Interviewer: A phenylalanine on one of the target's helices sits among nonpolar residues, close to a run of acidic ones. The protein is HigA, an addiction module antidote from Capnocytophaga, possibly just one domain of it.

The target: MARKKLTPFIATTPGEVLKDELIERGLTVTELSSFMGIAPSYIDDIINAKNSIDASIALSLEKALEIPAIFWLNLQSQYDLDSRNIKQKQSIEERDLVLCE

The starting minibinder, 68 residues long: MSEEEKKEIKRKMRRILIRIALRFYRLMKKKAKEEGEETEEVEEELAKIASEFFQLAMYKFDAFLAAQ

The two are predicted to dock like this:
């Protein structure tokens, strides 16, 4: 089951998971960011897939939410891979349009 | 099924699947601790299994919804 569908897609993002966890726990972005010692805008950007979860953030999330850091890092890795595959498909389609010169 | 209905079902399933994955992780970690076998390597392997289960399940479920 390692193969993707013919068309690449993103099944879930790390941000979607983080947002769902905050809702489930009744935590605000402000509360989480205060616990982690980072700016709330950084958490917002993760939720909106504008920032990546790196090892430092993943360890802080583990401490705050009791979800293992490797869980977050694996979510991020899959998102990065799927995003790259989507961009590769878009580049091929753009090239096909140009070939009509 | 409408696209809004698919999004809501997907969100609910995501919540269910992550709870299952984390329950597996916590139960197996507790078992390893009770048997004196809890190490950093065992913890990492258990978390990896839970993460892979969650991601595979989400991938297959999203593909199922796309076919509806």
């Amino acid at each position: 089951m390692a193969r993707k569908k013919l068309t690449p897609f993103i099944a879930t993002t790390p941000g979607e998971v983080l947002k769902d966890e905050l809702i489930e726990r009744g935590l605000t972005v402000t509360e989480l960011s205060s616990f982690m010692g980072i700016a709330p805008s950084y958490i917002d950007d993760i939720i909106n897939a504008k920032n990546s979860i790196d090892a430092s953030i993943a360890l802080s999330l583990e401490k705050a939410l009791e979800i293992p850091a490797i869980f977050w890092l694996n979510l991020q890795s899959q998102y990065d891979l799927d995003s790259r595959n989507i961009k590769q498909k878009q580049s091929i389609e753009e090239r096909d349009l140009v070939l009509c010169e | 099924m409408s696209e809004e209905e698919k999004k809501e079902i997907k969100r609910k399933m995501r919540r269910i699947l992550i709870r299952i994955a984390l329950r597996f992780y916590r139960l197996m970690k507790k078992k390893a601790k009770e048997e004196g076998e809890e190490t950093e390597e065992v913890e990492e392997e258990l978390a990896k299994i839970a993460s892979e289960f969650f991601q595979l399940a989400m991938y297959k479920f999203d593909a199922f919804l796309a076919a509806q």

How do they meet?

Designer: The structures and binding outcomes here are computed predictions, not measurements, and only experiments could confirm them. Binder helix 1 faces target E16, D20 and E21. Helix 2 runs past target N74 and L75 to the loop from F9 to T12. Both touch that phenylalanine, target F71.

Interviewer: Take the starting design as the reference. What about L56→A/D62→R/A63→E? Only D62 has steady contacts, with target F9 and A11.

Designer: It is expected to be a weaker binder. R62 hydrogen-bonds to target I10 and T12, but both it and binder K10 lose target A11, which may outweigh the new bonds.

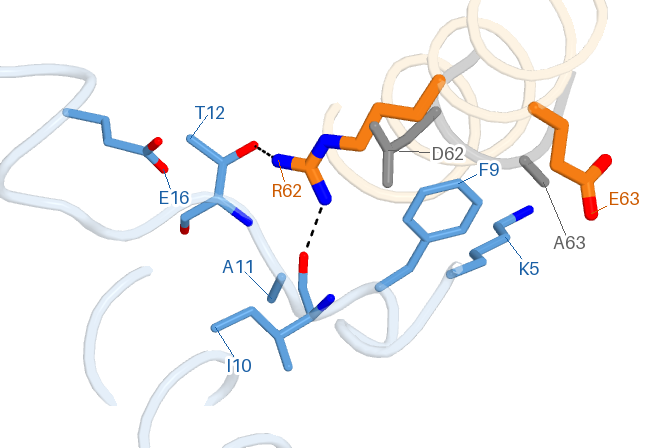
D62→R and A63→E near target F9, A11 and T12, with old side chains gray, new ones orange and target residues blue. Each close-up shows one of several predicted models, with close polar atoms joined by dashes; some don't hold up in repeat predictions, and the text doesn't count them.

Interviewer: And A21→V/M58→N/K60→V? M58 rests on target T12, A21 grazes target F71, and K60 has no steady partner.

Designer: A large predicted loss. The binder shifts, and N58 hardly reaches T12. A short polar side chain probably covers that loop less well than methionine.

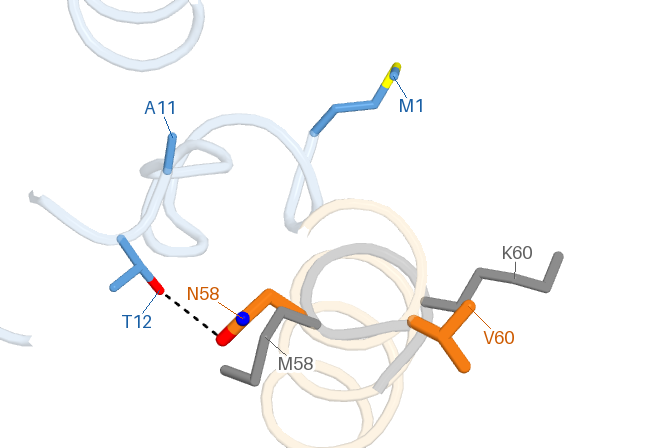
M58→N and K60→V, with target A11 and T12.

Interviewer: Next is A47→V/F54→W/A63→I. A47 touches target P68, F54 lies among target T12, V17, F71 and L75, and A63 is free.

Designer: The predicted effect is strongly negative. The binder docks differently, with V47 on target P68 and I70, and W54 on target L75 and Q78. Tryptophan may be too bulky for the phenylalanine's place.

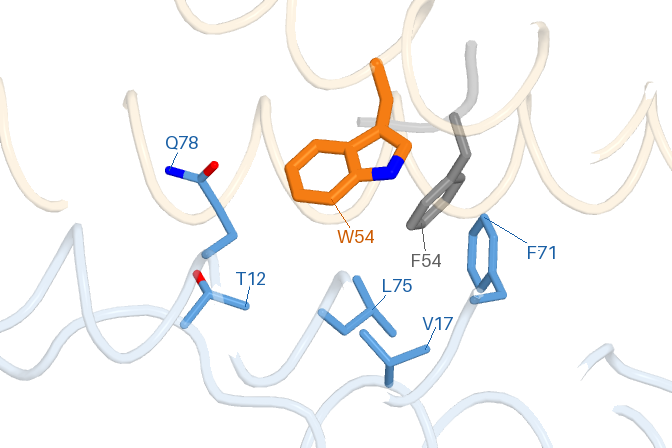
F54→W amid target T12, V17, F71, L75 and Q78.

Interviewer: K10→V/M58→I/D62→M changes three residues at the target loop. K10 hydrogen-bonds to the A11 backbone, M58 meets T12, and D62 meets F9 and A11.

Designer: This is expected to reduce affinity sharply. V10 does not keep that bond, I58 only skims target T12, and M62 just brushes target P8. The loosened hold on the loop is a likely cause.

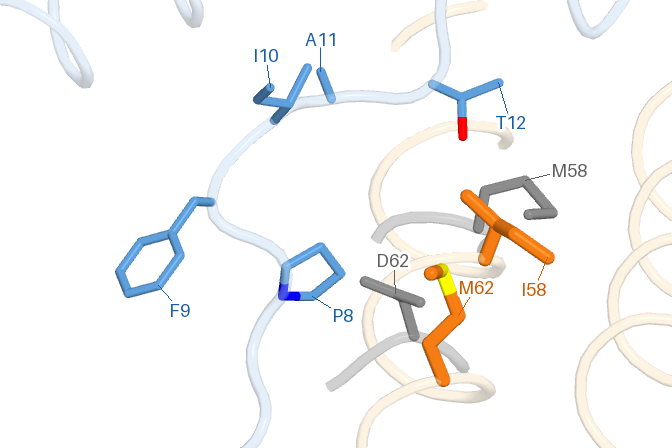
D62→M and M58→I along the target loop from P8 to T12.

Interviewer: How about Y25→T/Q55→F/L56→Y? Y25 covers target P68, Q55 touches target L75 and bonds to the N74 backbone, and L56 has no steady contact.

Designer: It is a much poorer predicted binder. F55 meets target L75 and Q78, but T25 loses P68, and binder F54 leaves target F71. Losing that aromatic packing plausibly costs more than F55 adds.

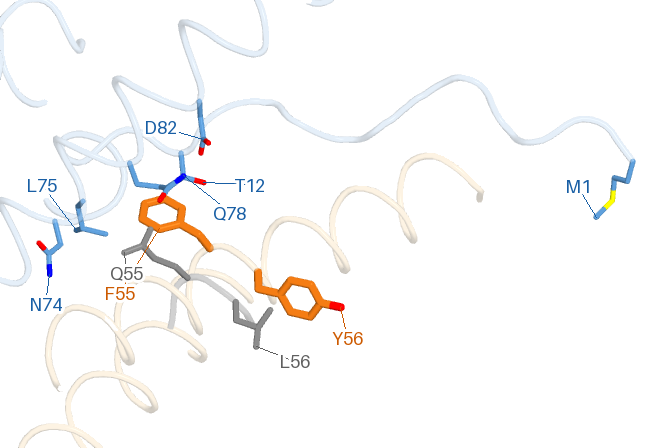
Q55→F and L56→Y, with target N74, L75 and Q78.

Interviewer: Consider K10→R/I18→L/S51→G. K10 bonds to target A11, I18 and S51 both touch target F71, and S51 also bonds to target N74.

Designer: Predicted binding is essentially unchanged, so the reference stays. In a shifted pose, R10 bonds to target I10 and T12, and L18 adds target V17, while glycine gives up the N74 bond. These may cancel out.

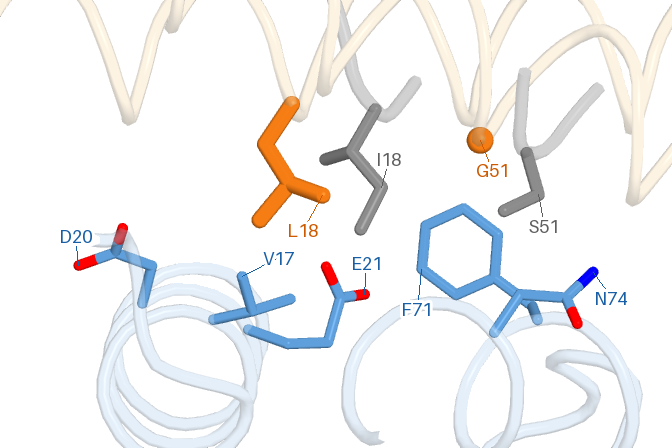
I18→L and S51→G around target V17, F71 and N74.

Interviewer: What of R14→Q/R26→I/E44→L? R14 forms salt bridges with target E16 and D20. R26 bonds to the target's E66 backbone, near the like charge of its R25, and E44 grazes target I70.

Designer: The mutant is expected to be a far weaker binder. It sits differently, with Q14 bonding to target T12 and I26 touching target I67. Neutral glutamine cannot form salt bridges, which may explain the move.

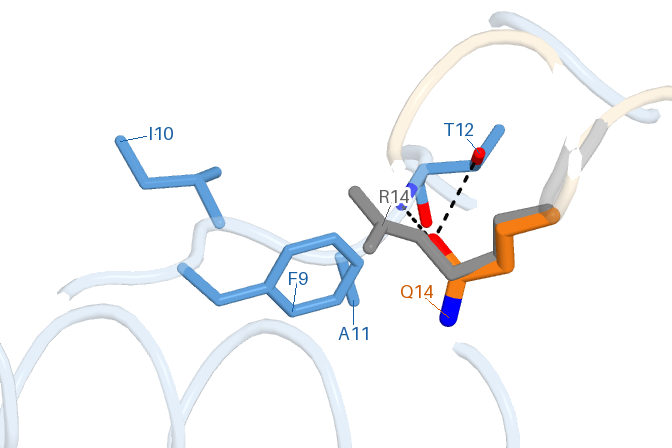
R14→Q near target A11 and T12, with the old binder overlaid on the new pose.

Interviewer: Now K10→R/Q55→L/D62→F. K10 bonds to target A11, Q55 meets target N74 and L75, and D62 lies against target F9 and A11.

Designer: A predicted gain, and this becomes the reference. L55 nestles against target L75 and Q78, F62 covers F9 and A11, and R10 has no steady partner. Binder M58 also picks up target A11. Nonpolar side chains probably suit these surfaces better, though no substitution is isolated.

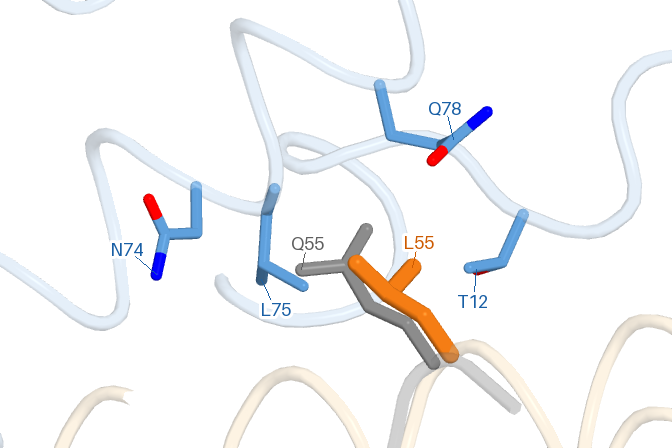
Q55→L beside target N74, L75 and Q78.

Interviewer: From there, R19→F/L22→V/E44→L? L22 spans target I67 and F71, while R19 and E44 just skim target E24 and I70, respectively.

Designer: The predicted loss is large. L44 settles on I70, but F19 finds no partner and V22 keeps only I67. Valine seems too short to reach F71.

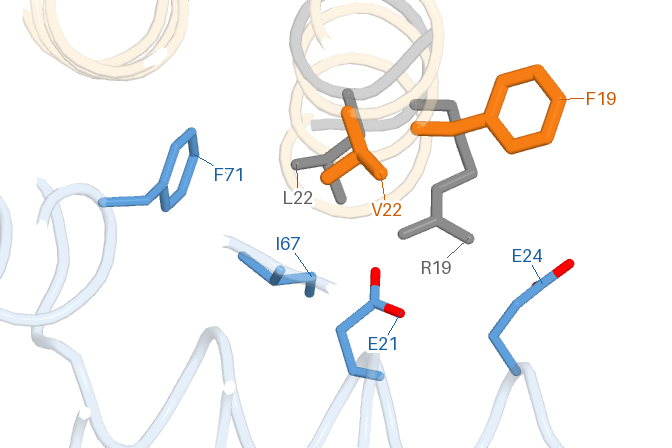
L22→V and R19→F, with target E21, E24, I67 and F71.

Interviewer: And R14→P/Y25→E/K48→A? R14 pairs with target E16 and D20, Y25 covers target P68, and K48 brushes target I70 and N74.

Designer: The predicted effect is severely negative, with no reliable binding arrangement. Proline removes the charge and tends to disrupt helices, while glutamate replaces a packing ring. Either could be responsible.

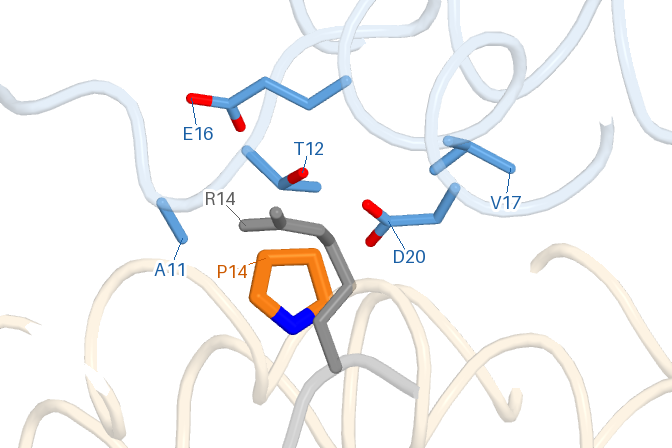
R14→P modelled on the reference pose, near target E16 and D20.

Interviewer: What happens with Y25→M/A47→R/A67→Y? Y25 and A47 share target P68, and A67 has no steady contact.

Designer: That is a far poorer predicted binder, and it cannot be placed with confidence. Arginine may crowd a spot that fits alanine, but there are no contacts to confirm this.

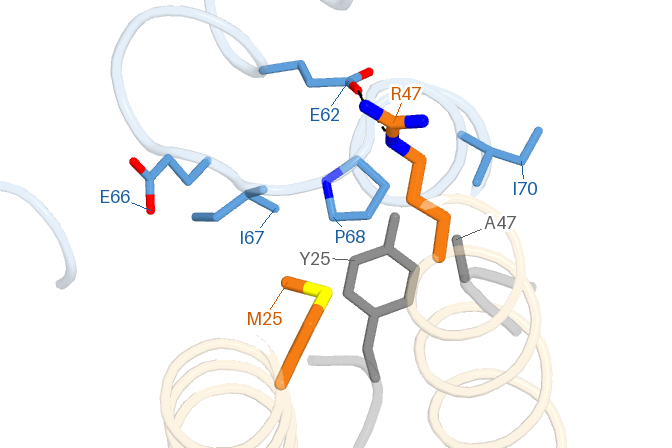
Y25→M and A47→R around target I67, P68 and I70.

Interviewer: Take R19→S/F62→A/A67→L. F62 covers target F9 and A11, R19 grazes target E24, and A67 is free.

Designer: It is expected to reduce affinity. None of the new residues makes a steady contact, and binder M58 and Y59 both lose target A11. The ring at 62 may help seat its neighbors on the loop.

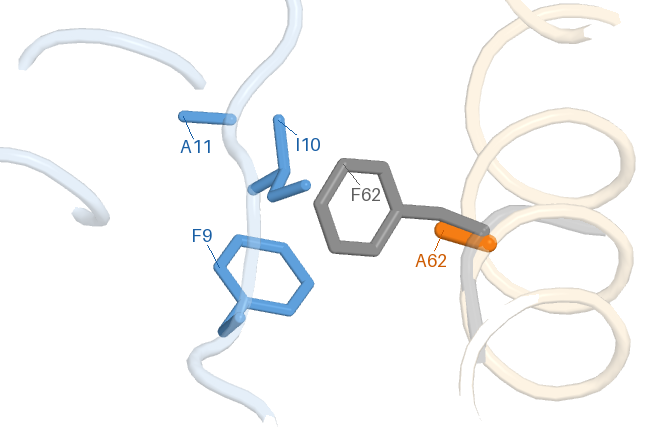
F62→A opposite target F9, I10 and A11.

Interviewer: Then R14→N/R15→I/Y59→F? R14 pairs with target E16 and D20, and R15 touches D20 and pairs with target E24. Y59 meets target F9, A11 and Q78 and hydrogen-bonds to target D82.

Designer: A much weaker binder is expected. N14 bonds to target T12 and D20, and I15 touches D20 and E24, but their salt bridges are gone. F59, lacking the hydroxyl, keeps only F9. Both kinds of loss probably contribute.

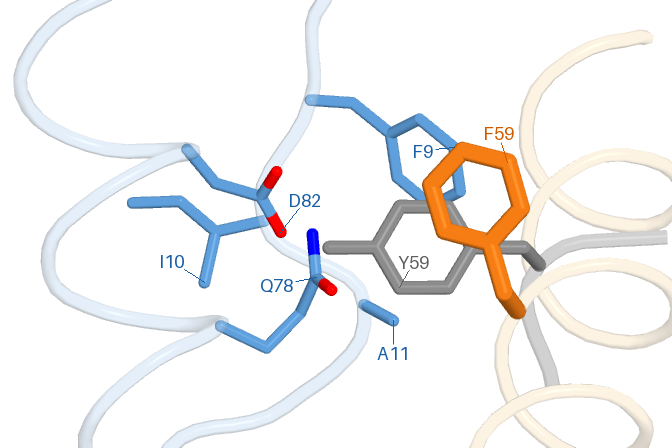
Y59→F, with target F9, A11, Q78 and D82.

Interviewer: What about R14→P/Y25→K/E44→N? The old residues meet target E16 and D20, target P68, and, faintly, target I70.

Designer: Another large predicted loss, with no trustworthy pose. Position 25 fares badly with either charge, but proline at 14 accompanies both, so their effects cannot be separated.

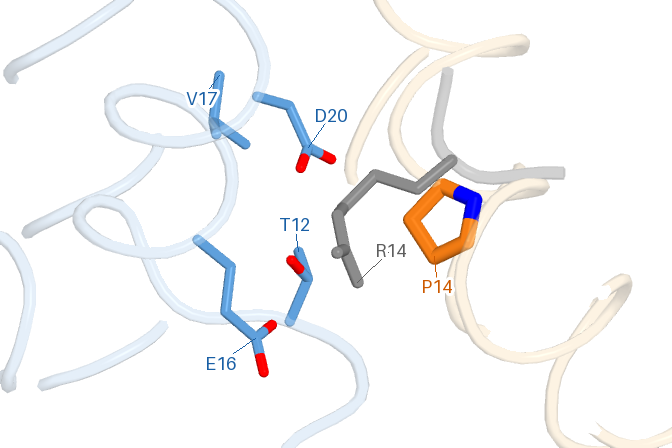
R14→P overlaid on the reference pose, beside target E16, V17 and D20.

Interviewer: And R14→H/A47→M/K48→Y? R14 holds target E16 and D20, A47 touches target P68, and K48 skims target I70 and N74.

Designer: This is expected to reduce affinity greatly, and no convincing complex emerges. Histidine is shorter than arginine and mostly uncharged, so it probably cannot bridge both acids. The added bulk at 47 and 48 could also interfere.

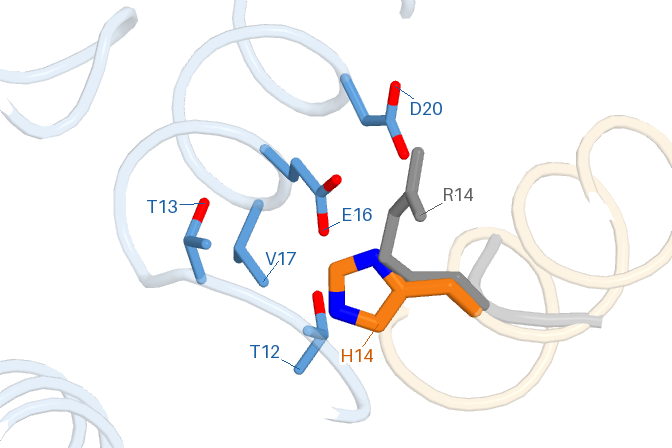
R14→H placed on the reference pose, near target T12, E16 and D20.

Interviewer: How does R15→K/Y59→K/A67→L fare? R15 meets target D20 and E24, Y59 stretches from the target's loop to its D82, and A67 is free.

Designer: It is a poorer predicted binder. K15 loses the E24 salt bridge, K59 keeps only target F9, and binder M58 slips off the loop. Lysine apparently replaces neither arginine's reach nor tyrosine's broad face.

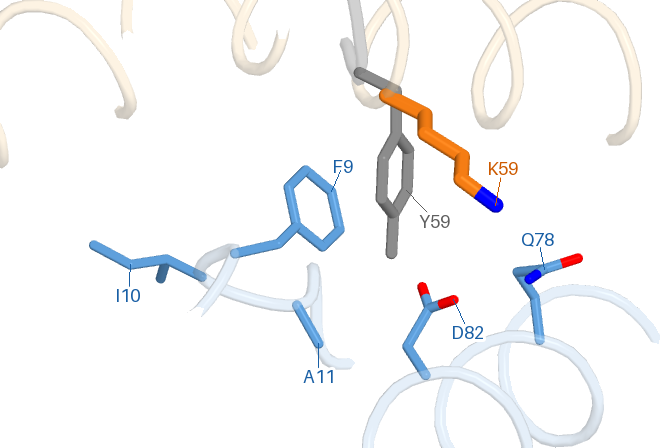
Y59→K, with target F9, A11, Q78 and D82.

Interviewer: Next, R10→F/Y59→R/A63→Y. R10 has no steady partner, Y59 touches target F9, A11, Q78 and D82, and A63 grazes F9.

Designer: The predicted effect is negative. R59 forms a salt bridge with D82, Y63 packs against F9 and bonds to its backbone, and F10 merely brushes the loop. Yet positions 58, 59 and 62 all lose target A11, suggesting that close packing there matters more.

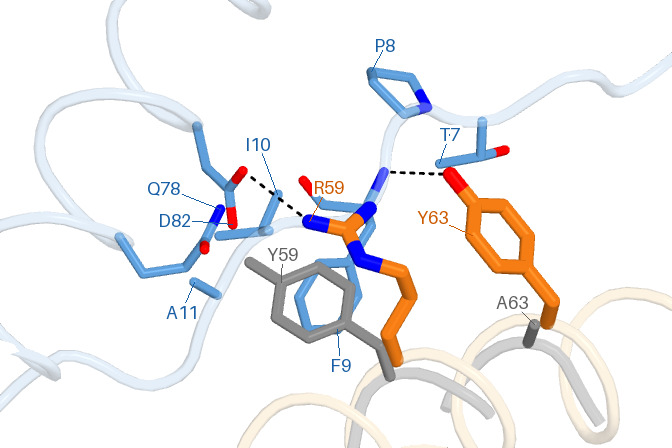
Y59→R and A63→Y near target F9, A11 and D82.

Interviewer: What about I18→L/K48→L/E52→N? I18 touches target V17 and F71, K48 skims target I70 and N74, and E52 has no steady contact.

Designer: This is expected to enhance affinity, and it becomes the reference. L18 keeps the same partners, L48 packs against I70 and N74, and N52 hydrogen-bonds to N74. Binder S51 and L55 close in on N74 too. Since I18→L also appears in a neutral mutant, the helix 2 changes are the likelier source.

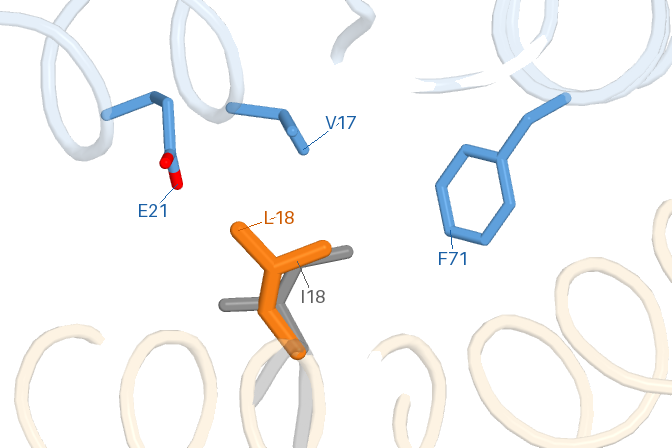
I18→L beside target V17, E21 and F71.

Interviewer: And R14→Y/L22→E/L48→V? R14 pairs with target E16 and D20, L22 lies on target I67 and F71, and L48 on target I70 and N74.

Designer: The predicted loss is large, and the binder has no dependable placement. Removing the charge that faces the acids while putting one against a nonpolar patch probably undermines both areas.

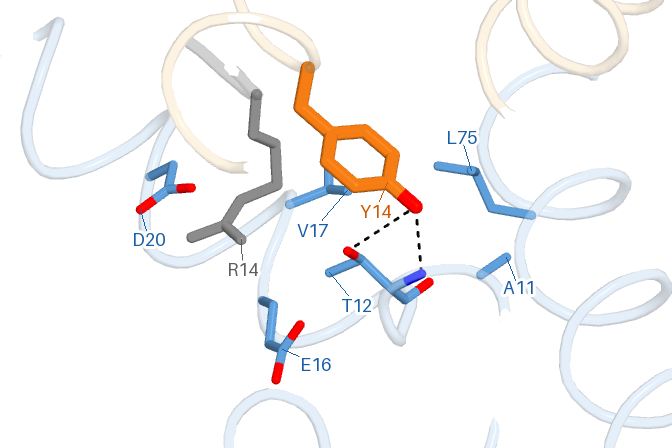
R14→Y, with target E16, V17 and D20.

Interviewer: Which design comes out best overall?

Designer: The one carrying K10→R/I18→L/K48→L/E52→N/Q55→L/D62→F. It is expected to be a much stronger binder than the start, and its interface is modelled with confidence.

Its sequence: MSEEEKKEIRRKMRRILLRIALRFYRLMKKKAKEEGEETEEVEEELALIASNFFLLAMYKFFAFLAAQ

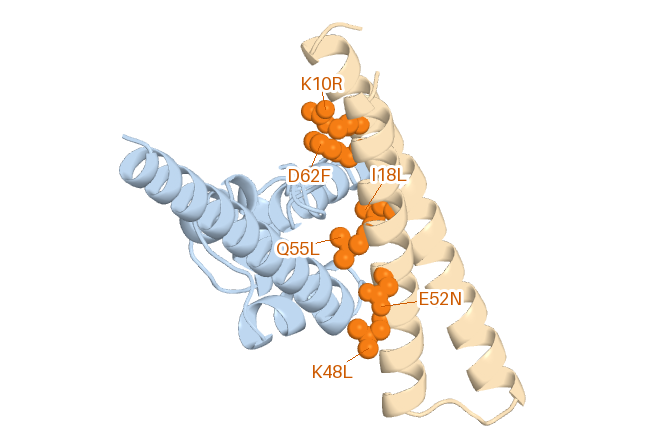
The final complex, with the target pale blue, the binder pale orange and side chains differing from the start as orange spheres.

Interviewer: So what does this target want from a binder?

Designer: The predictions favor arginines at 14 and 15, facing target E16, D20 and E24. Every mutant replacing R14 is a large predicted loss, though each has other substitutions too. They favor leucines at 18 and 22 against target F71, F54 among target T12, V17 and L75, and Y25 with a small A47 at target P68.

Around target N74, they favor leucines at 48 and 55, with S51 and N52 supplying hydrogen bonds. The target's loop suits M58, Y59 and F62, with the tyrosine hydroxyl reaching target D82. The changes they argue against are proline in helix 1, charges on the nonpolar patches, extra bulk at 47 or 54, and smaller side chains at 22, 25, 58 or 62.